Antibody side chains against a Helicobacter HicA toxin

The site on this Helicobacter protein, a HicA family toxin from a type II toxin-antitoxin system, posed a problem of mixed chemistry. Leucines lay among charged and polar side chains on a helical surface and a neighbouring strand, so an antibody Fv had to cover hydrophobic patches while accommodating the groups around them. All structures and binding effects described here came from computational prediction, not laboratory measurement.

Target sequence: MKKDIRKILKEALHDNKDLNLYLESGGKHAKLTDGVHFLTIPSSPSDRKSAKNFEKELTEFIEAKRKRDNA

Starting Fv: VH: EVQLVQSGAEVKKPGSSVKVSCKASGYTSIVGRVSWVRQAPGQGLEWMGEILPYVDLPYYAQKFQGRVTITADESTSTAYMELSSLRSEDTAVYYCARSDNTGRYMLYWGQGTLVTVSS VL: NFMLTQPHSVSESPGKTVTISCTRSSGSIGGYFVQWYQQRPGSAPTTVIYRNNKRLSGVPDRFSGSIDSSSNSASLTISGLKTEDEADYYCQSSDSSLSISVFGGGTKLTVL

Folding the sequences together gives this model.
Amino acid sequence: MKKDIRKILKEALHDNKDLNLYLESGGKHAKLTDGVHFLTIPSSPSDRKSAKNFEKELTEFIEAKRKRDNA
Amino acid sequence: EVQLVQSGAEVKKPGSSVKVSCKASGYTSIVGRVSWVRQAPGQGLEWMGEILPYVDLPYYAQKFQGRVTITADESTSTAYMELSSLRSEDTAVYYCARSDNTGRYMLYWGQGTLVTVSS
Amino acid sequence: NFMLTQPHSVSESPGKTVTISCTRSSGSIGGYFVQWYQQRPGSAPTTVIYRNNKRLSGVPDRFSGSIDSSSNSASLTISGLKTEDEADYYCQSSDSSLSISVFGGGTKLTVL
């Protein structure tokens, strides 16, 4: 369950290493951040809907970062 | 407070492999980066690679690509660096270092592990 | 790839101030964090400064770090020099697009 979320994160970080994204601990949840914006990483046991929702949010987060960096 | 304790010194023959362990104790961030740095006698610090244990994502310096493997075991809070096809120029002290997030910096250092490669 | 260049050695008298430079060969020094590590003879490195100008807990406030964009360099400044400051000092930075981390060549500080 956490492996599905962590696998999605792993692939995104590997494929987007040029974006200087990092993980930090934020109380109950890890966060993915560029220093200004952040995305909360789900900590509860994953179901298909939770992992699918996270992947969508992660894709949107990365696309937004790329748009800001290229503007 | 984080303490990093590394495995003991090793004497190796050319062509063999070495695996150095780095165990963290005390408070450790689950997202902390673990880095491996070596220092040959009389020389400076040389970055070998790193791992993000939370996502099992390693990166290696180009010089060591193909010879180094960095792994982590979250259940024991231990990271490992394995260097294969050892040569005499691999004689060095090997350090692990850890951050409290995934930033590419080192906050806490292990005591070092001397690896001597000799025939 | 990029390099970080440090002076090989610097020296200064107790009580005085020394500055150790760290110049980045390509890419902006301000684009990625710079760290400073201290290594006394026979010992593991210890972290003095991280994220350009943050002191690690327990590091005296006479240690400070700064960035100068115009010279594309970072500096470690040690005021009120003490004999125990005699050590090797390494700067370090990174480039996330290349997934690398780089150390400077090191600076031997002698306190005379």

Binder residues are marked HC for heavy chain or LC for light chain, and numbered residues without either prefix belong to the target. Numbering runs sequentially along each chain and follows no antibody scheme.

In the starting model, CDR-H2 lay against the helical residues Arg6, Leu9, Lys10 and Leu13. CDR-H1 and CDR-H3 met the strand around Leu23 and Glu24, while the light chain reached Asp18 and Asn20. Each variant was made from the current lead, the best design up to that point.

1. LC Lys54→Ile changed a CDR-L2 residue that had no stable contact with the target. With this edit, the predicted association seemed to hold, and the starting design remained the current lead. Isoleucine found no partner either, so the position probably lay too far from the target for its charge to matter.

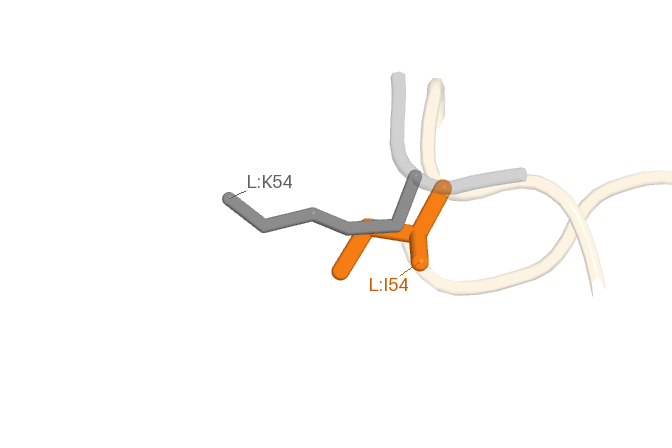
LC Lys54→Ile is shown with the old side chain in gray and the new in orange, with no target residue (blue in other close-ups) near enough to draw. In every panel, a dashed line is a polar contact in that particular model; only those that persist from model to model count as bonds in the text.

2. LC Ser99→Asn put an amide into CDR-L3 where serine had only grazed target Lys17. The variant ranked alongside the current lead in predicted binding and was not kept. Asparagine stayed at the fringe of Lys17, and although HC Tyr59 came to rest against His14, that contact brought no evident gain.

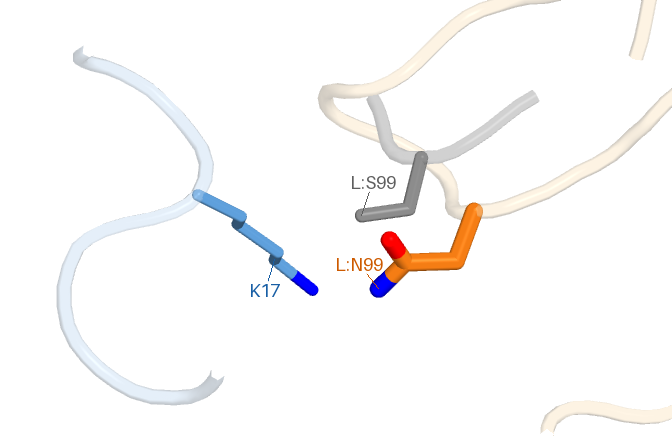
LC Ser99→Asn is shown beside target Lys17.

3. LC Ser99→Gln placed a longer amide at the same glancing contact with Lys17. If glutamine was introduced, binding was expected to stay about the same, so serine remained. The new side chain did pack against Lys17, which suggested that reaching this lysine was not enough by itself.

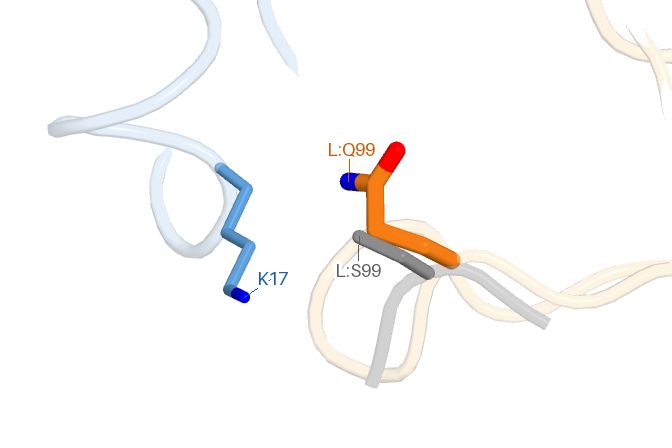
LC Ser99→Gln is shown beside target Lys17.

4. HC Leu52→Phe enlarged a CDR-H2 residue that had lightly brushed target Leu13. When assessed, the variant underperformed the current lead in predicted binding and was dropped. Phenylalanine made no lasting contact with the target, perhaps because the rigid ring could not settle into the space that leucine had used.

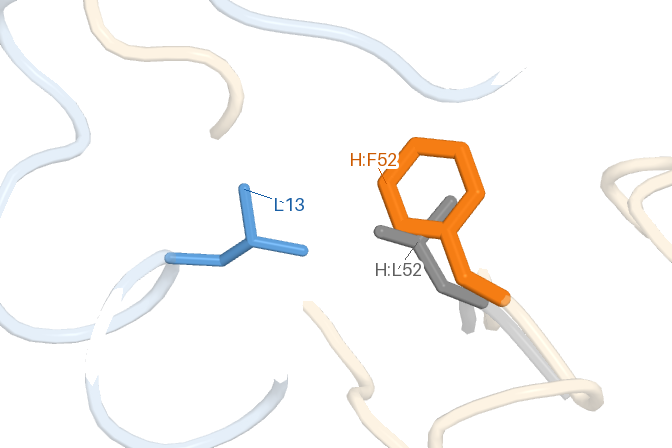
HC Leu52→Phe is shown with target Leu13.

5. HC Leu57→Arg put a positive charge in CDR-H2 where leucine had packed against Lys10 and Leu13. Once it was introduced, the Fv became a far weaker binder in the prediction, and leucine stayed. The variant could not be placed reliably on the target, so its contacts were unknown. Losing a compact hydrophobic fit was a plausible cause, possibly compounded by repulsion from Lys10.

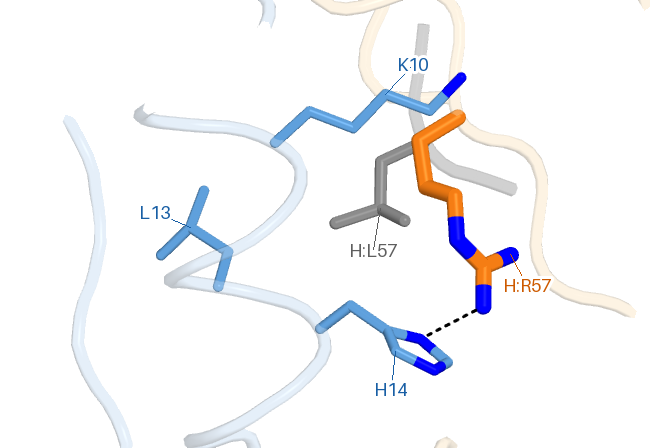
HC Leu57→Arg is shown with target Lys10, Leu13 and His14.

6. LC Ser99→Ala removed the hydroxyl from the serine that skimmed Lys17. Incorporating it was predicted to boost affinity, and this variant became the current lead. Alanine packed against Lys17, and HC Tyr59 gained packing with both His14 and Lys17. Glutamine had also reached the lysine, and asparagine had brought the tyrosine onto His14, each without benefit. The likely advantage of a small methyl group was therefore that it let the tyrosine settle against both target residues.

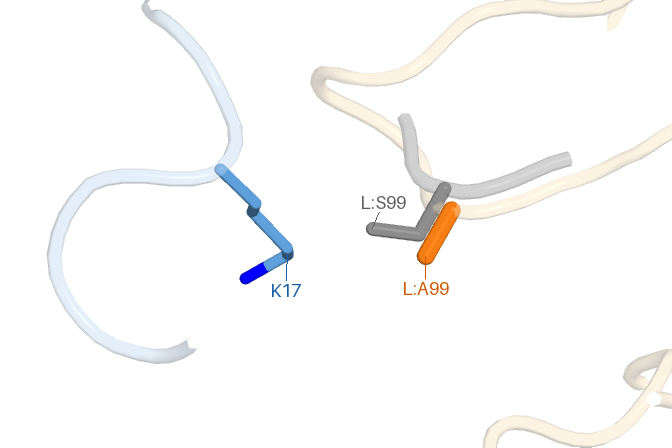
LC Ser99→Ala is shown beside target Lys17.

7. HC Val55→Trp, made with LC Ala99 now in place, put an indole where a CDR-H2 valine had nestled against Leu9 and Lys10. With this edit, the modelled association seemed to deteriorate sharply, and the current lead stood. No trustworthy binding geometry emerged. The valine probably sat too close to the helix to leave room for so large a ring system.

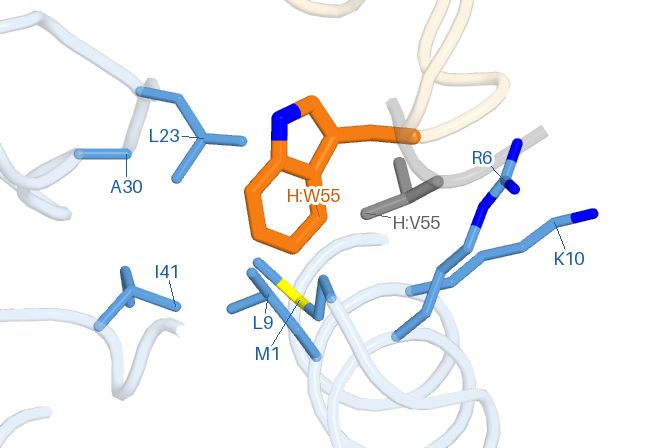
HC Val55→Trp is shown among target residues including Arg6, Leu9, Lys10 and Leu23.

8. HC Leu57→Tyr replaced a leucine that, in the current lead, rested against Lys10. The variant ranked far below the current lead as a predicted binder and was discarded. As with arginine, its placement on the target was too uncertain to interpret. Because tyrosine is neutral, charge could not explain both results, and the shared problem was more likely a longer side chain with a polar end.

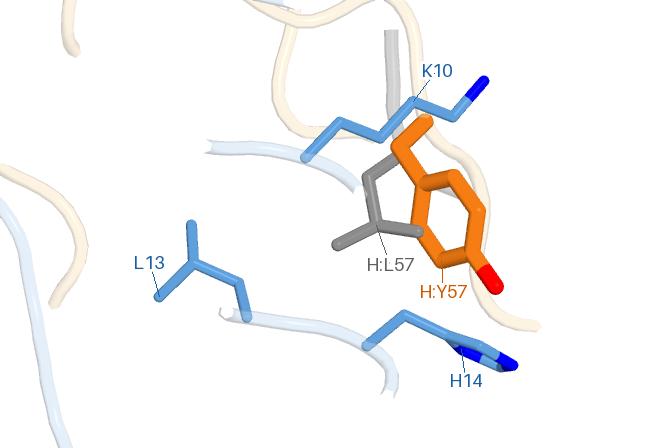
HC Leu57→Tyr is shown laid onto the earlier design's pose, with target Lys10, Leu13 and His14.

9. HC Val31→Ala trimmed the CDR-H1 residue lying against Leu23 and Glu24 on the target strand. If alanine took this place, binding was expected to weaken, so valine was retained. Alanine still reached both residues, but LC Tyr32 lost its packing with Asn20, and LC Ser96 lost a hydrogen bond to the Lys17 backbone. The smaller side chain may have buried less surface and let the Fv shift.

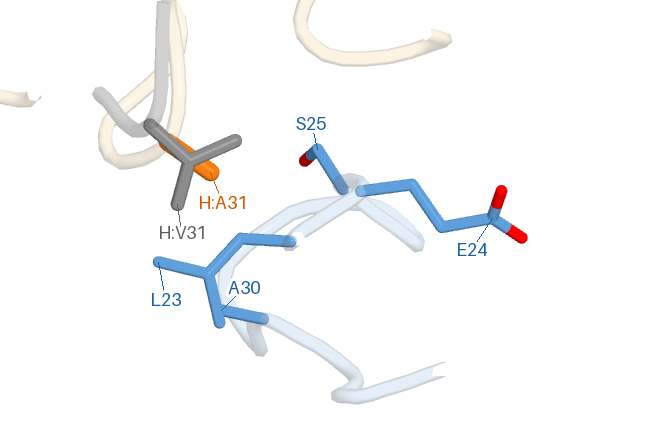
HC Val31→Ala is shown with target Leu23, Glu24, Ser25 and Ala30.

10. HC Asn101→Gln added a methylene to a CDR-H3 residue that had packed against Glu24. On assessment, its computed binding fell short of the current lead's, and it was set aside. Glutamine kept the Glu24 contact, and HC Asp56 gained a salt bridge to Lys10. However, packing was lost between HC Tyr59 and His14, LC Tyr32 and Asn20, and LC Ala99 and Lys17. The extra length probably nudged those parts of the interface apart.

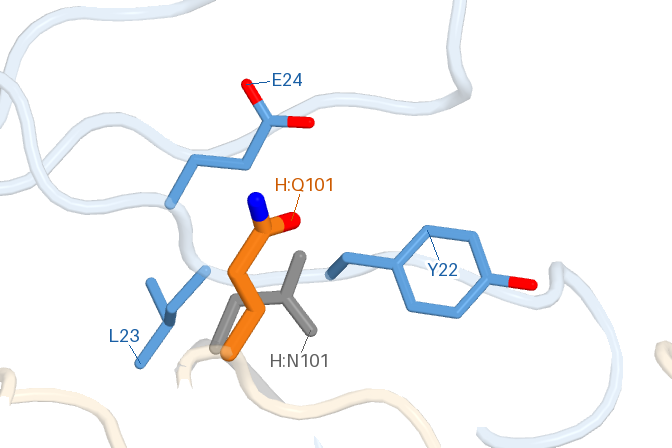
HC Asn101→Gln is shown with target Tyr22, Leu23 and Glu24.

11. HC Tyr59→Val removed a CDR-H2 phenol that hydrogen-bonded to His14 and lay against both His14 and Lys17. Once valine was in place, the Fv became a much weaker predicted binder, and the edit was rejected. Valine held no stable target contact, and the bond from LC Ser96 to the Lys17 backbone also disappeared. Hydrophobicity alone apparently could not replace the tyrosine's reach and hydrogen bonding.

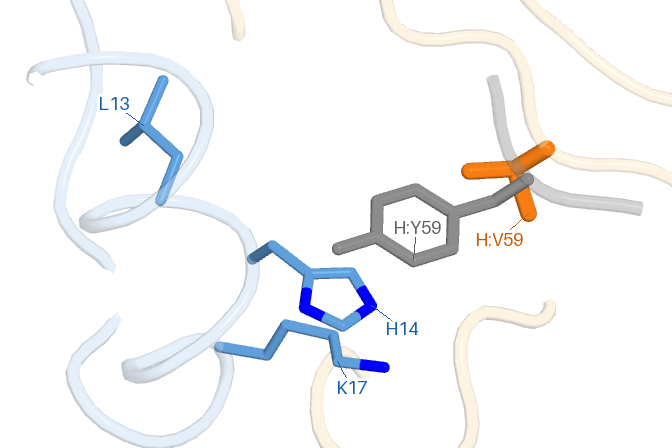
HC Tyr59→Val is shown with target Leu13, His14 and Lys17.

12. HC Gly103→Gln added a side chain in CDR-H3 where glycine had scarcely reached Tyr22. Incorporating it raised the predicted affinity, and the variant, still carrying LC Ala99, became the current lead. Glutamine packed against Tyr22, while LC Ser96 gave up its hydrogen bond to Asn20 and LC Ser97 its packing with Asp18. Covering the aromatic residue on the strand seemed to be worth more than those light-chain contacts.

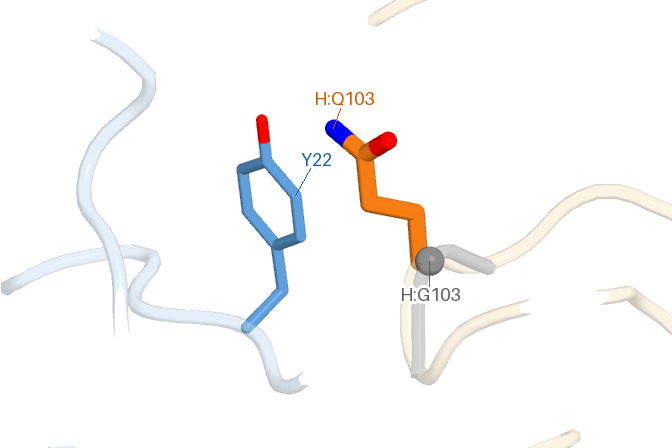
HC Gly103→Gln is shown beside target Tyr22.

13. LC Ser97→Glu introduced an acid at a CDR-L3 position that now made only glancing contact with Lys17 and Asp18. With this edit, the computed association seemed unchanged, and the current lead was kept. Glutamate packed against Asp18 but formed no salt bridge with Lys17. Any benefit from added contact at this apparently peripheral position was probably too small to count.

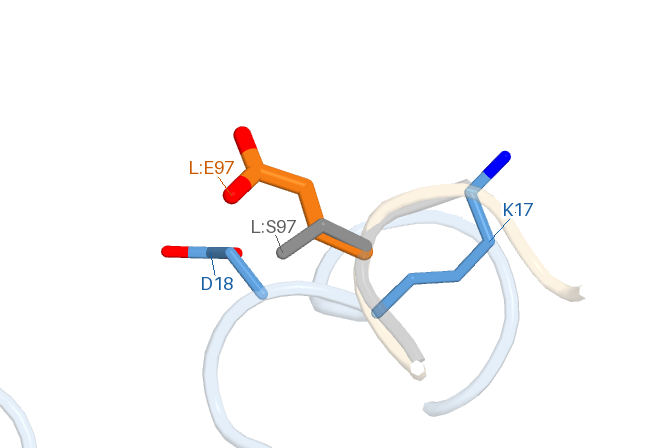
LC Ser97→Glu is shown with target Lys17 and Asp18.

14. HC Tyr59→Arg exchanged the ring that engaged His14 and Lys17 for a long, flexible cation. In predicted binding the variant ranked far below the current lead, so tyrosine stayed. Arginine merely brushed Leu13, His14 and Lys17, and the return of the light-chain contacts with Asn20 and Asp18 did not compensate. Taken with valine, this pointed to a need for the flat, hydrogen-bonding phenol, and a positive charge near Lys17 may have added to the cost.

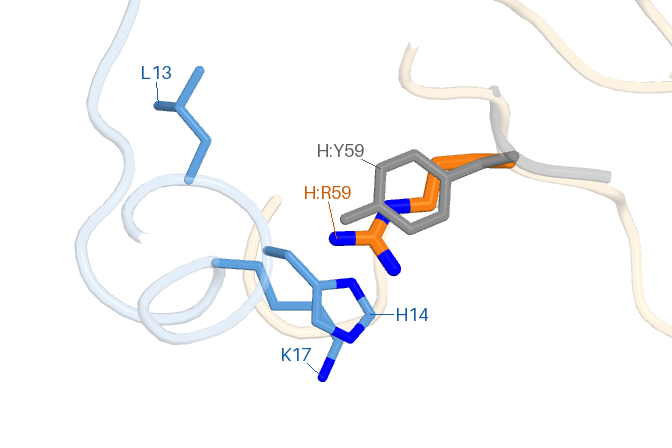
HC Tyr59→Arg is shown with target Leu13, His14 and Lys17.

15. LC Ala99→Asp placed a carboxylate where alanine had rested against Lys17. If aspartate was introduced, binding was predicted to weaken, and alanine was carried forward. Aspartate kept the packing and made a salt bridge with Lys17, but HC Tyr59 lost its hydrogen bond to His14 and its packing with both residues. The ion pair apparently came at the expense of the tyrosine's more valuable contacts, consistent with the earlier variants here.

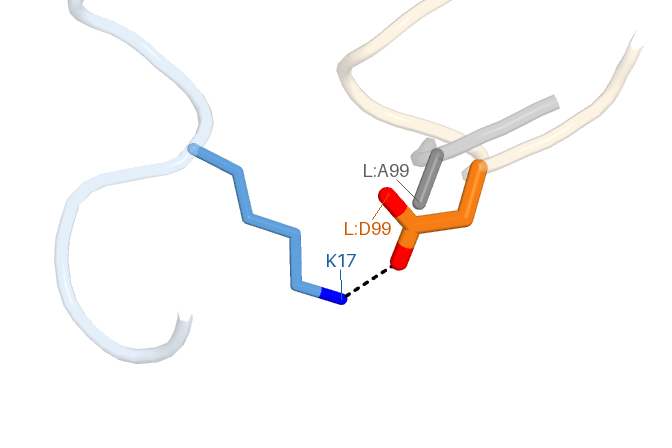
LC Ala99→Asp is shown beside target Lys17.

16. HC Tyr54→Leu replaced a CDR-H2 residue that packed against Arg6, Leu9 and Ala30 and hydrogen-bonded to Arg6 through its own backbone. When assessed, the variant performed like the current lead in modelled binding and was not adopted. Leucine kept the backbone bond and packed against Met1 instead, while HC Val55 picked up contact with Arg6. The preserved bond and redistributed packing probably made up for the missing ring.

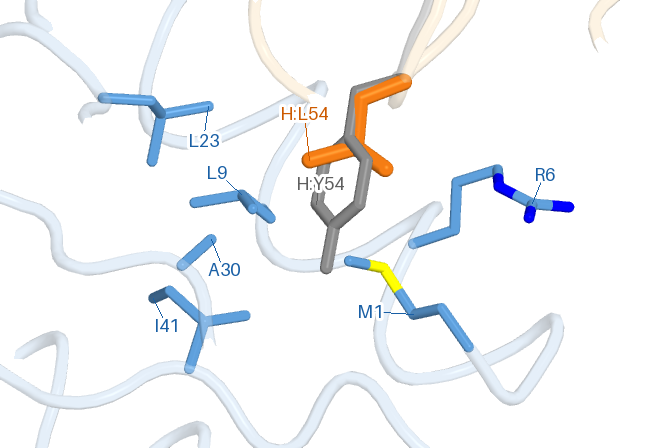
HC Tyr54→Leu is shown among target residues including Met1, Arg6, Leu9 and Ala30.

17. HC Thr102→His altered the CDR-H3 residue that lay against Leu23 and hydrogen-bonded to its backbone through both main chain and side chain. Once histidine was introduced, the Fv became a weaker binder by prediction, and threonine was retained. Histidine preserved those interactions and also reached Leu13 and Tyr22, while HC Val31 gained contact with Ser25 and LC Ser96 bonded to Asn20 again. Against that, HC Asn101 lost its packing with Glu24, as did LC Tyr32 with Asn20. The ring may have strained the fit, but the contacts did not clearly explain the result.

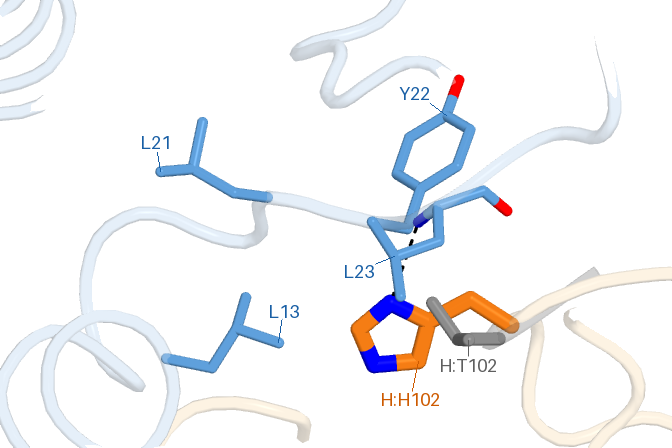
HC Thr102→His is shown with target Leu13, Leu21, Tyr22 and Leu23.

18. LC Ser97→Ala took the hydroxyl from the serine at the margin of Lys17 and Asp18. Incorporating it was not expected to alter affinity appreciably, and the current lead stood. Alanine packed against Asp18, as glutamate had. Similar outcomes from such different side chains suggested that this position contributed little.

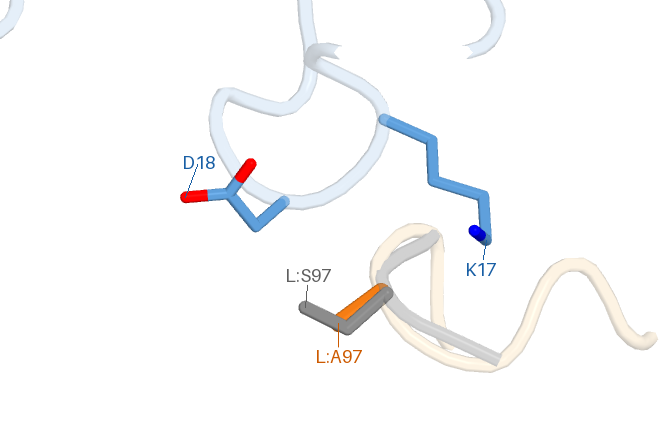
LC Ser97→Ala is shown with target Lys17 and Asp18.

The best design overall carried LC Ser99→Ala + HC Gly103→Gln. It ranked far above the starting Fv in predicted binding, and its interface was modelled with confidence.

Final Fv: VH: EVQLVQSGAEVKKPGSSVKVSCKASGYTSIVGRVSWVRQAPGQGLEWMGEILPYVDLPYYAQKFQGRVTITADESTSTAYMELSSLRSEDTAVYYCARSDNTQRYMLYWGQGTLVTVSS VL: NFMLTQPHSVSESPGKTVTISCTRSSGSIGGYFVQWYQQRPGSAPTTVIYRNNKRLSGVPDRFSGSIDSSSNSASLTISGLKTEDEADYYCQSSDSSLAISVFGGGTKLTVL

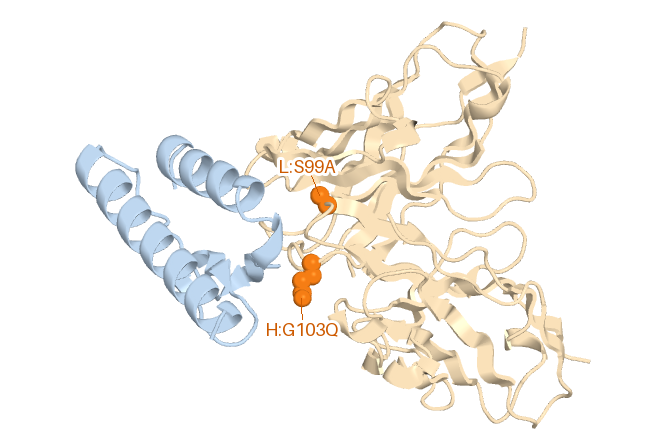
The whole final complex is shown with the target in pale blue, the binder in pale orange and the side chains that differ from the start as orange spheres.

Along the target's helical surface, the predictions favored compact aliphatic side chains, with HC Val55 against Leu9 and Lys10, HC Leu57 against Lys10, and leucine over phenylalanine at HC 52. They strongly favored HC Tyr59 across His14 and Lys17, supported by a small, nonpolar LC Ala99. Arg6 was held by the backbone of HC 54, where tyrosine and leucine served about equally, and by a salt bridge from framework HC Glu74, which was never varied.

Along the strand, they favored HC Val31 over Leu23 and Glu24, the short amide of HC Asn101, HC Thr102 bonded to the Leu23 backbone, and HC Gln103 reaching Tyr22. LC Tyr32 and LC Ser96 covered Asn20, though neither was edited, while LC 54 and LC 97 were indifferent to the substitutions tried.

The changes to avoid, by these predictions, were added bulk at HC 52, 55, 57, 101 or 102, trimming HC Val31, replacing HC Tyr59, and gaining a salt bridge to Lys17 at the cost of that tyrosine's contacts.